The target is a phospholipase/carboxylesterase/thioesterase domain-containing protein from the SAR116 cluster: MKESLKIETITISGLEGKLARPHNNLKIESLVIMLHGWSINSNYMTNFFPILLNKCYHTAFYAPDAPYACTHTGDGRQWFKFDPEQGVDFFKHNKDVESSTRVIEDLIMDAAKSFKIPLSRIILSGYSQGGVMTLAEGTKHNLAGLLVFAGVLLTPRTLQNAHVHSPEIMFIHGENDEVMPLSALEYTKQILSEKNYKLETVICEGSGHSMNELSLQSAIRFICGRFK

The starting design is an 89-residue minibinder: MEELVAEFEIEDGDDIYKVKFYLNEEEGKVRIIIIDPDGREYTFLLDLEDADSFWQVAAEIVKKFSVLVAEDTMLAAVNVYHAWKRERQ

This is the structural model for those sequences.
């Protein structure tokens, strides 16, 4: 029996966001936090909730709005300032990344408390700029896993060596990504591998800088595997 | 013709690296020379018109030295890029 999707607007750690609870009032045993990309918002992430809920039965999905307005678009939010025409600027220091990691730290802790689940039952995930934030903060916690769509590591100096409880990381990345090219992903993977993180990579043939339904099949496999 | 456009030192713990950038302004290419604490010279070629070149050079420097040396070198590379781009508008 299929239940209509019900999306709630809730606030955790001062961030408004969208929550999808399991169908049929099933107990929430795990959580996926989904961080959106630059210049979009939590509503973009809700497009994936129907597919995710139909495959992940005891999992809630939460997509917060990033803390900063993005003047580039009306309803857009951002985790850090970004100029898409200046891709080399990824190598500059970005104080907003540091500020946003503290916001996400609080979000992770408050979400665990609110849903009464351990950190080991939380996956942090993100698209593009949200993927950058997933790596920047998620590697600091004993999470169930990190799921990175089209994201790269921009804060390698703060990266600690992995330990036995460090999250496993799945990268899902478009072959033809022109915003965060494959060379940026390889740079990211090299650093994480040298720090002993366990990595899995899915390259979406023919795809650019996007998050699509084909990439969700790999994401679902990862989510279900980590929560089994 | 190459021109020296940046020269600086990077401290990584007790290790000091010397870095020099030679720019071929017409080709938009930078020859990056990093001298390690033992005096050994390593050369990296950066194409200012190719964003992939920045990531590839960064990865090579991480592999040879460290994340700190790579980040400081690539920050300088970004500064050279913007100066070069402004003069060619």
């Amino acid at each position: 029996m299929k239940e209509s999707l019900k999306i709630e607007t809730i606030t955790i750690s001062g961030l408004e966001g969208k929550l999808a609870r399991p169908h049929n009032n099933l107990k929430i045993e795990s959580l996926v936090i989904m961080l959106h990309g630059w210049s979009i918002n939590s509503n973009y992430m809700t497009n994936f909730f129907p597919i995710l809920l139909n495959k992940c039965y005891h999992t809630a999905f939460y997509a917060p709005d990033a803390p900063y307005a993005c003047t580039h678009t009306g309803d857009g939010r951002q985790w850090f300032k970004f100029d898409p025409e200046q891709g080399v600027d990824f190598f500059k220091h970005n104080k907003d990344v540091e500020s946003s990691t503290r916001v996400i730290e609080d979000l992770i802790m408050d979400a665990a408390k609110s849903f009464k689940i351990p950190l080991s039952r939380i996956i942090l995930s993100g698209y593009s700029q949200g993927g950058v934030m997933t790596l920047a903060e998620g590697t600091k916690h004993n999470l169930a896993g990190l799921l990175v769509f089209a994201g790269v590591l921009l804060t390698p100096r703060t990266l600690q060596n992995a330990h036995v409880h460090s999250p496993e990381i799945m990268f899902i990345h478009g072959e033809n990504d022109e915003v965060m090219p494959l060379s940026a992903l390889e740079y990211t993977k090299q650093i994480l591998s040298e720090k002993n993180y366990k990595l899995e990579t899915v390259i979406c043939e023919g795809s650019g800088h996007s998050m699509n339904e084909l990439s969700l099949q790999s994401a679902i496999r990862f989510i279900c595997g980590r929560f089994k | 013709m190459e021109e020296l456009v940046a020269e600086f030192e990077i401290e990584d713990g007790d290790d000091i690296y010397k870095v020099k950038f030679y720019l071929n302004e017409e080709e938009g290419k930078v020859r990056i020379i990093i001298i390690d604490p033992d005096g050994r010279e390593y050369t990296f070629l950066l194409d200012l018109e190719d964003a992939d070149s920045f990531w590839q050079v960064a990865a090579e420097i991480v592999k040879k030295f460290s994340v700190l040396v790579a980040e400081d070198t690539m920050l300088a590379a970004v500064n050279v890029y913007h100066a070069w781009k402004r003069e060619r508008q």

The site combines a hydrophobic patch, including target Val88, Phe90, Phe91, Tyr187 and Ile191, with polar target residues such as Arg157, Ser183 and Gln190. Two binder helices lie against it. All structures and outcomes here are computed, and none has been checked by experiment. Each design is made from, and compared with, the best one so far, called the reference. Residues belong to the binder unless marked as the target's.

Is the Leu68Val design predicted to gain or lose affinity? Neither, so the starting design remains the reference. On the second helix, both leucine and valine hydrogen-bond to target Arg157 through their backbone, and valine also rests against it. A backbone bond needs no particular side chain, which may explain the tolerance.

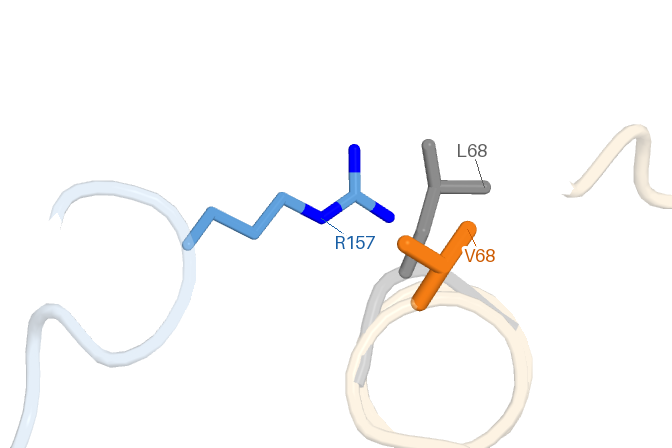
Leu68Val beside target Arg157, with the old side chain in gray, the new one in orange and the target residue in blue. Only one of the repeated predictions is pictured each time, with dashes for its possible hydrogen bonds; the description keeps to bonds found in a majority of the models.

Should Glu71Gln with Met74Leu bind better or worse? Worse; predicted binding drops. On the second helix, Gln71 gives up the salt bridge to target Arg157 and hydrogen-bonds to the backbone of target Leu154. Leu74 touches target Phe91 as methionine does, but Phe54 loses that ring. The missing charge is a plausible cause, though the two mutations cannot be separated.

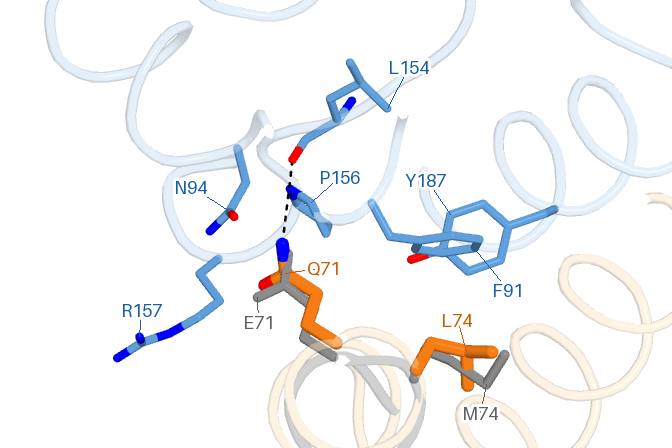
Glu71Gln and Met74Leu, with target Phe91, Leu154, Pro156 and Arg157.

Do Val78Asp and Tyr81Asp strengthen or weaken the modelled complex? They weaken it and are discarded. Val78 and Tyr81, late in the second helix, both cover target Val88. Asp78 leaves it and bonds to the backbone of target Phe90 and Phe91, while Asp81 only grazes it. Lost hydrophobic cover may outweigh the new bonds.

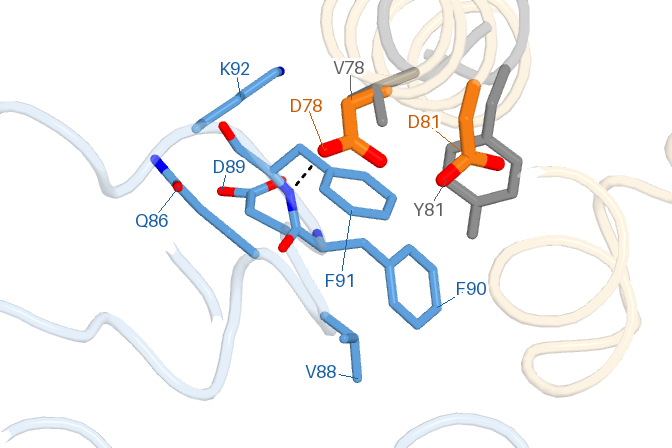
Val78Asp and Tyr81Asp, with target Gln86 and Val88 through Lys92.

Does Ala58Gly with Val62Ala gain or lose predicted affinity? It loses a great deal. On the first helix, Ala58 sits against target Phe91 and Tyr187, and Val62 against target Tyr187 and Ile191. The mutant cannot be placed reliably on the target, so its contacts are unknown. Both mutations remove hydrophobic surface, and glycine may also loosen the helix.

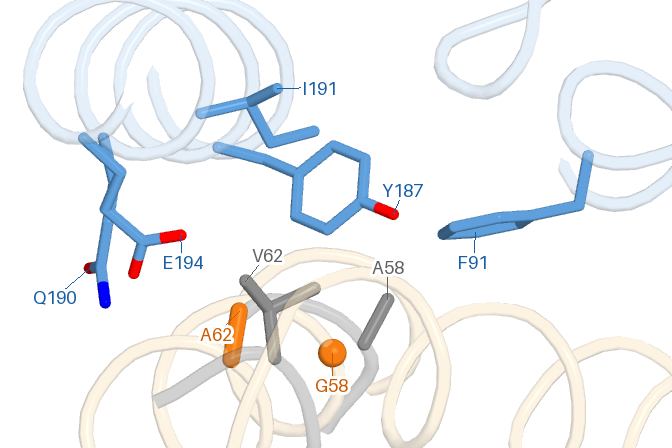
Ala58Gly and Val62Ala, with target Phe91, Tyr187 and Ile191.

Should Val78Glu bind better or worse? Better; predicted binding improves, and this becomes the reference. Valine lies against target Val88, Phe91 and Lys92, whereas glutamate hydrogen-bonds to the backbone of target Phe90, Phe91 and Lys92. These bonds apparently offset the like charge of nearby target Asp89. The contrast with aspartate could reflect longer reach or the retained Tyr81.

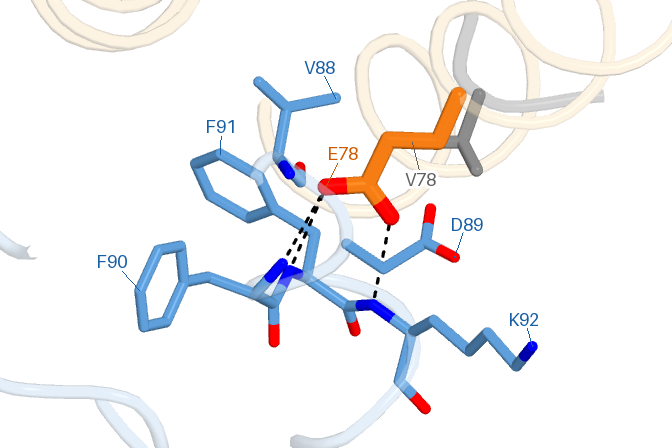
Val78Glu, with target Val88 through Lys92.

Does Leu75Glu strengthen or weaken the computed complex? It does neither, and leucine stays. Both side chains reach from the second helix to target Lys92. Glutamate forms no salt bridge with it, so the added charge seems to bring little.

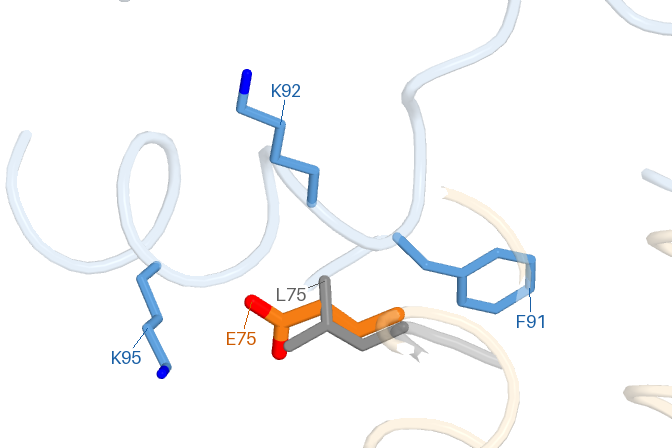
Leu75Glu, with target Phe91, Lys92 and Lys95.

Is Ile10Val with Ala59Thr expected to gain or lose affinity? It gains, and both mutations enter the reference. Position 10, on the first strand, has no lasting target contact with either residue. On the first helix, Ala59 touches target Tyr187 and bonds through its backbone to target Gln190. Thr59 instead leans on that glutamine, and Lys63 joins it. A better fit there may explain the gain, although an indirect effect of Val10 remains possible.

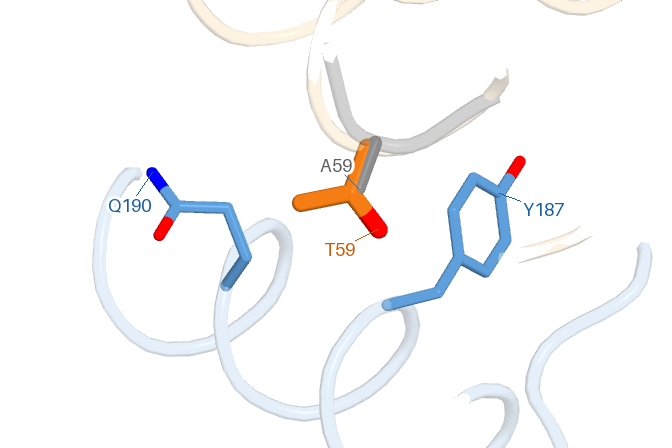
Ala59Thr, with target Tyr187 and Gln190.

Should Ala58Ile with Glu78Lys bind better or worse? Much worse; predicted binding drops sharply. Lys78 stays beside target Asp89 but makes none of glutamate's hydrogen bonds to the target backbone. Ile58 keeps alanine's partners, target Phe91 and Tyr187, while Trp55 loses target Val152 and Pro181. The missing bonds, crowding by isoleucine, or both could be responsible.

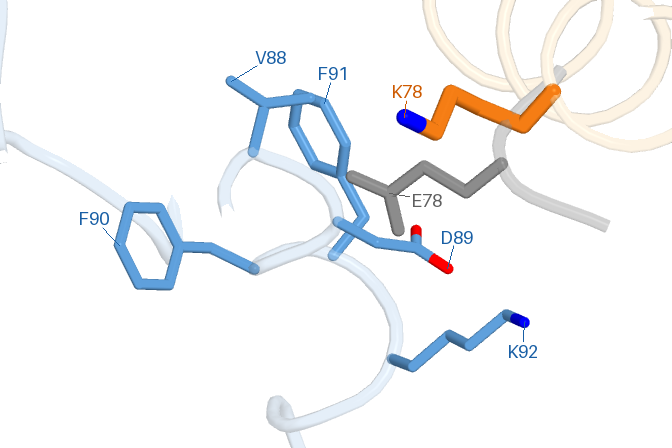
Glu78Lys, with target Val88 through Lys92.

Do Leu68Pro and Tyr81His strengthen or weaken the modelled complex? They do neither, and the reference stands. Pro68 no longer rests on target Arg157 but keeps the backbone bond. His81 leaves target Val88 and only brushes target Asp89. Neither original side chain appears essential in this setting.

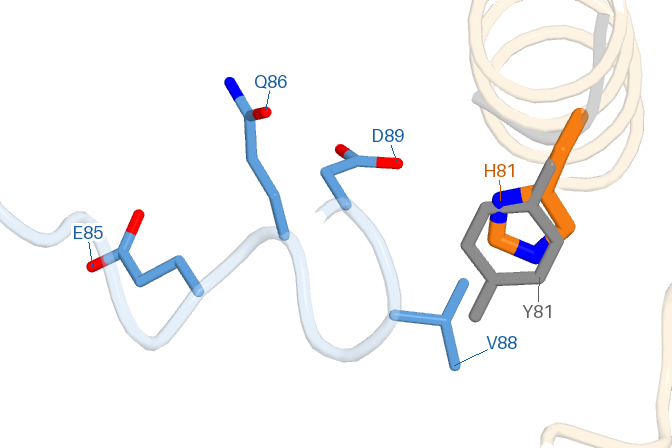
Tyr81His, with target Glu85, Gln86, Val88 and Asp89.

Does Glu71Asp with Glu78Val gain or lose predicted affinity? It gains, and becomes the reference. Asp71 keeps the salt bridge to target Arg157 while letting go of target Asn94 and Pro156. The restored Val78 trades the backbone bonds for contact with target Val88, Phe91 and Lys92, and removes the like charge near target Asp89. Since glutamate beats valine in the earlier single mutation, the gain may come from the shorter acid at 71 or from the combination. The contacts do not settle it.

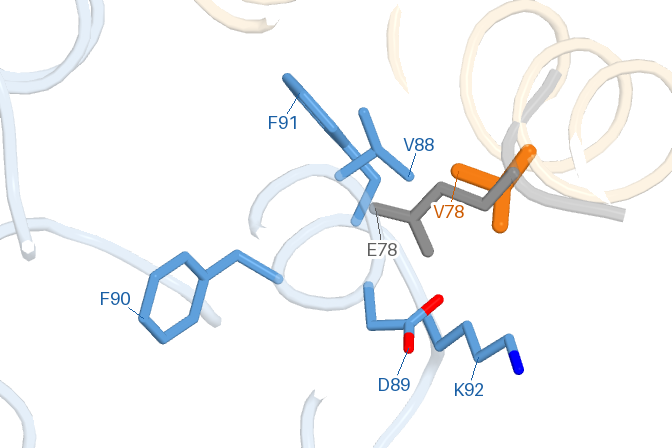
Glu78Val, with target Val88 through Lys92.

Should Lys63Tyr bind better or worse? Far worse; predicted binding falls steeply. Both residues reach from the first helix to target Gln190, and the only contact lost is between Val78 and target Val88. That hardly explains so large a drop. The ring may fit poorly, or lysine's charge may be useful near target Glu194.

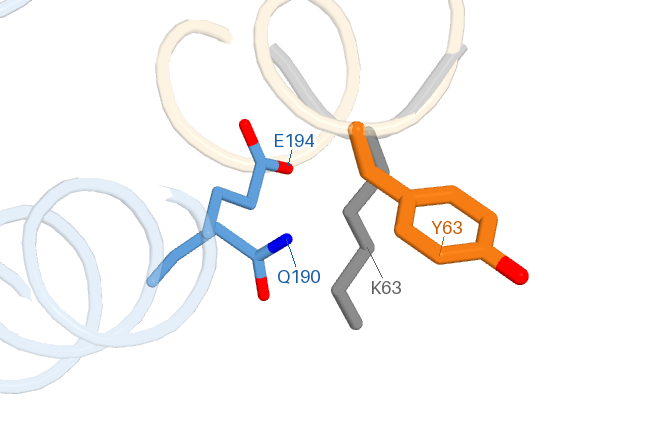
Lys63Tyr, with target Gln190 and Glu194.

Do Asp52Glu and Asp71Phe strengthen or weaken the computed complex? They weaken it greatly. On the first helix, Glu52 preserves the hydrogen bond to target Ser183 and touches target Pro181. Phe71 lies against target Asn94 and Pro156 but cannot form the salt bridge to target Arg157. As with glutamine, losing the acid at 71 is the likely cost, though again it is not isolated.

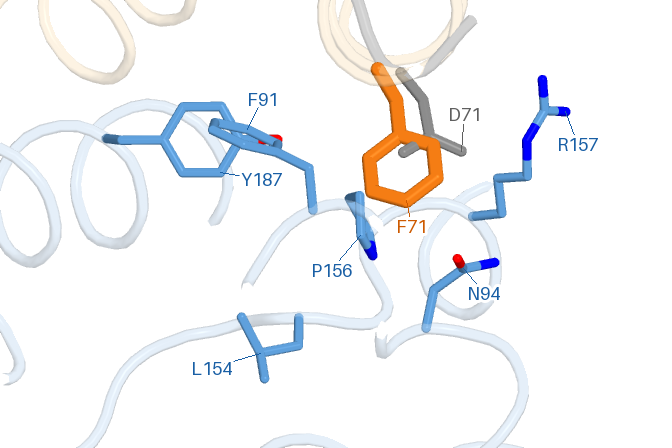
Asp71Phe, with target Asn94, Pro156 and Arg157.

Is Met74Tyr with Lys85Asn predicted to gain or lose affinity? It loses heavily. Tyr74 still meets target Phe91 and adds a bond to the backbone of target Val88. However, Ala58 loses target Phe91, and Leu75 and Val78 lose target Lys92. Farther along the second helix, Asn85 gives up only a faint contact with target Gln86. Tyrosine's bulk may displace its neighbours, but either mutation could contribute.

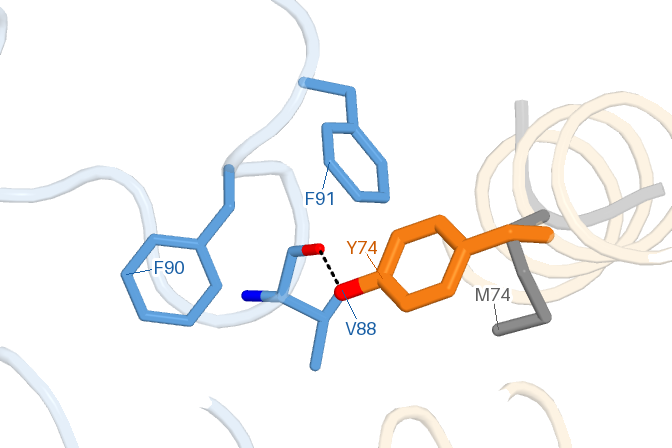
Met74Tyr, with target Val88, Phe90 and Phe91.

Should Phe54Asn bind better or worse? Worse; predicted binding drops. On the first helix, phenylalanine spans target Val88 and Phe91, while the smaller, polar asparagine reaches only the valine. Asp71 gains a hydrogen bond to target Asn94, but this apparently cannot replace the hydrophobic contact.

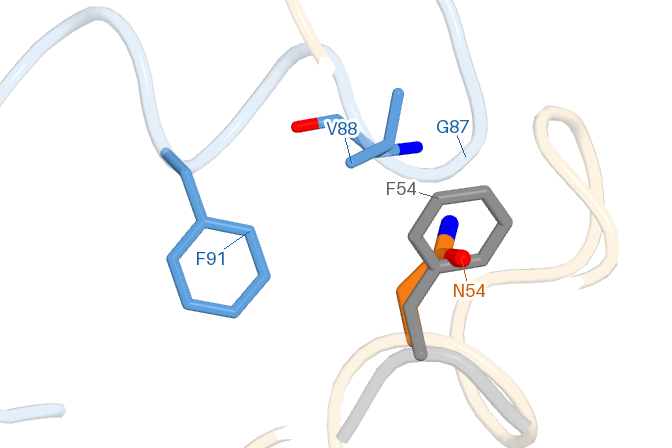
Phe54Asn, with target Gly87, Val88 and Phe91.

Do Asp38Glu and Asp71Glu strengthen or weaken the modelled complex? They do neither, and are not kept. Position 38, in a loop, has no stable target contact either way. Glu71 retains the salt bridge to target Arg157 and regains target Pro156, suggesting that charge matters more here than length.

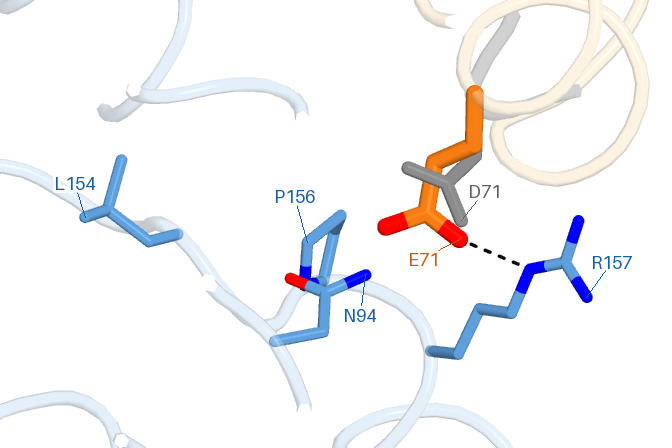
Asp71Glu, with target Asn94, Leu154, Pro156 and Arg157.

The best design overall carries Ile10Val, Ala59Thr and Glu71Asp. Its interface is modelled with confidence, and it is predicted to bind far better than the start: MEELVAEFEVEDGDDIYKVKFYLNEEEGKVRIIIIDPDGREYTFLLDLEDADSFWQVATEIVKKFSVLVADDTMLAAVNVYHAWKRERQ

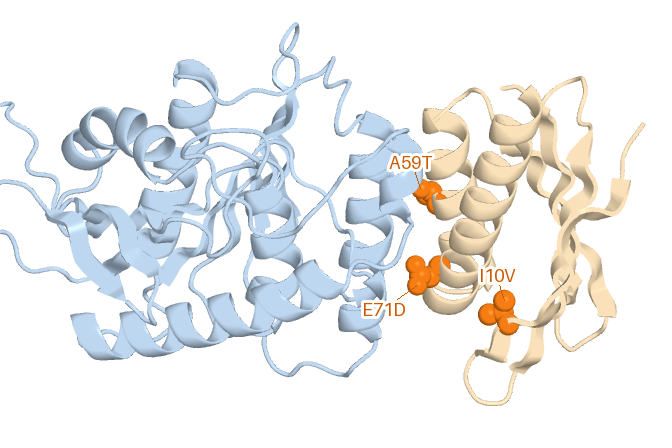
The final complex, with the target in pale blue, the binder in pale orange and the side chains that differ from the start as orange spheres.

The predictions favor a closely fitted hydrophobic centre, with Phe54, Trp55, Ala58, Val62 and Met74 covering target Val88, Phe91, Tyr187 and Ile191. Around it they favor an acid at 71 for target Arg157, and Thr59 and Lys63 beside target Gln190. Position 78 can take valine for packing or glutamate for bonds to the target backbone, while 68 and 75 tolerate the substitutions tried.

The predictions argue against asparagine at 54 and tyrosine at 63. With less certainty, because the mutations come in pairs, they also argue against removing the charge at 71, resizing Ala58, shrinking Val62, placing tyrosine at 74 or lysine at 78, and putting aspartates at both 78 and 81.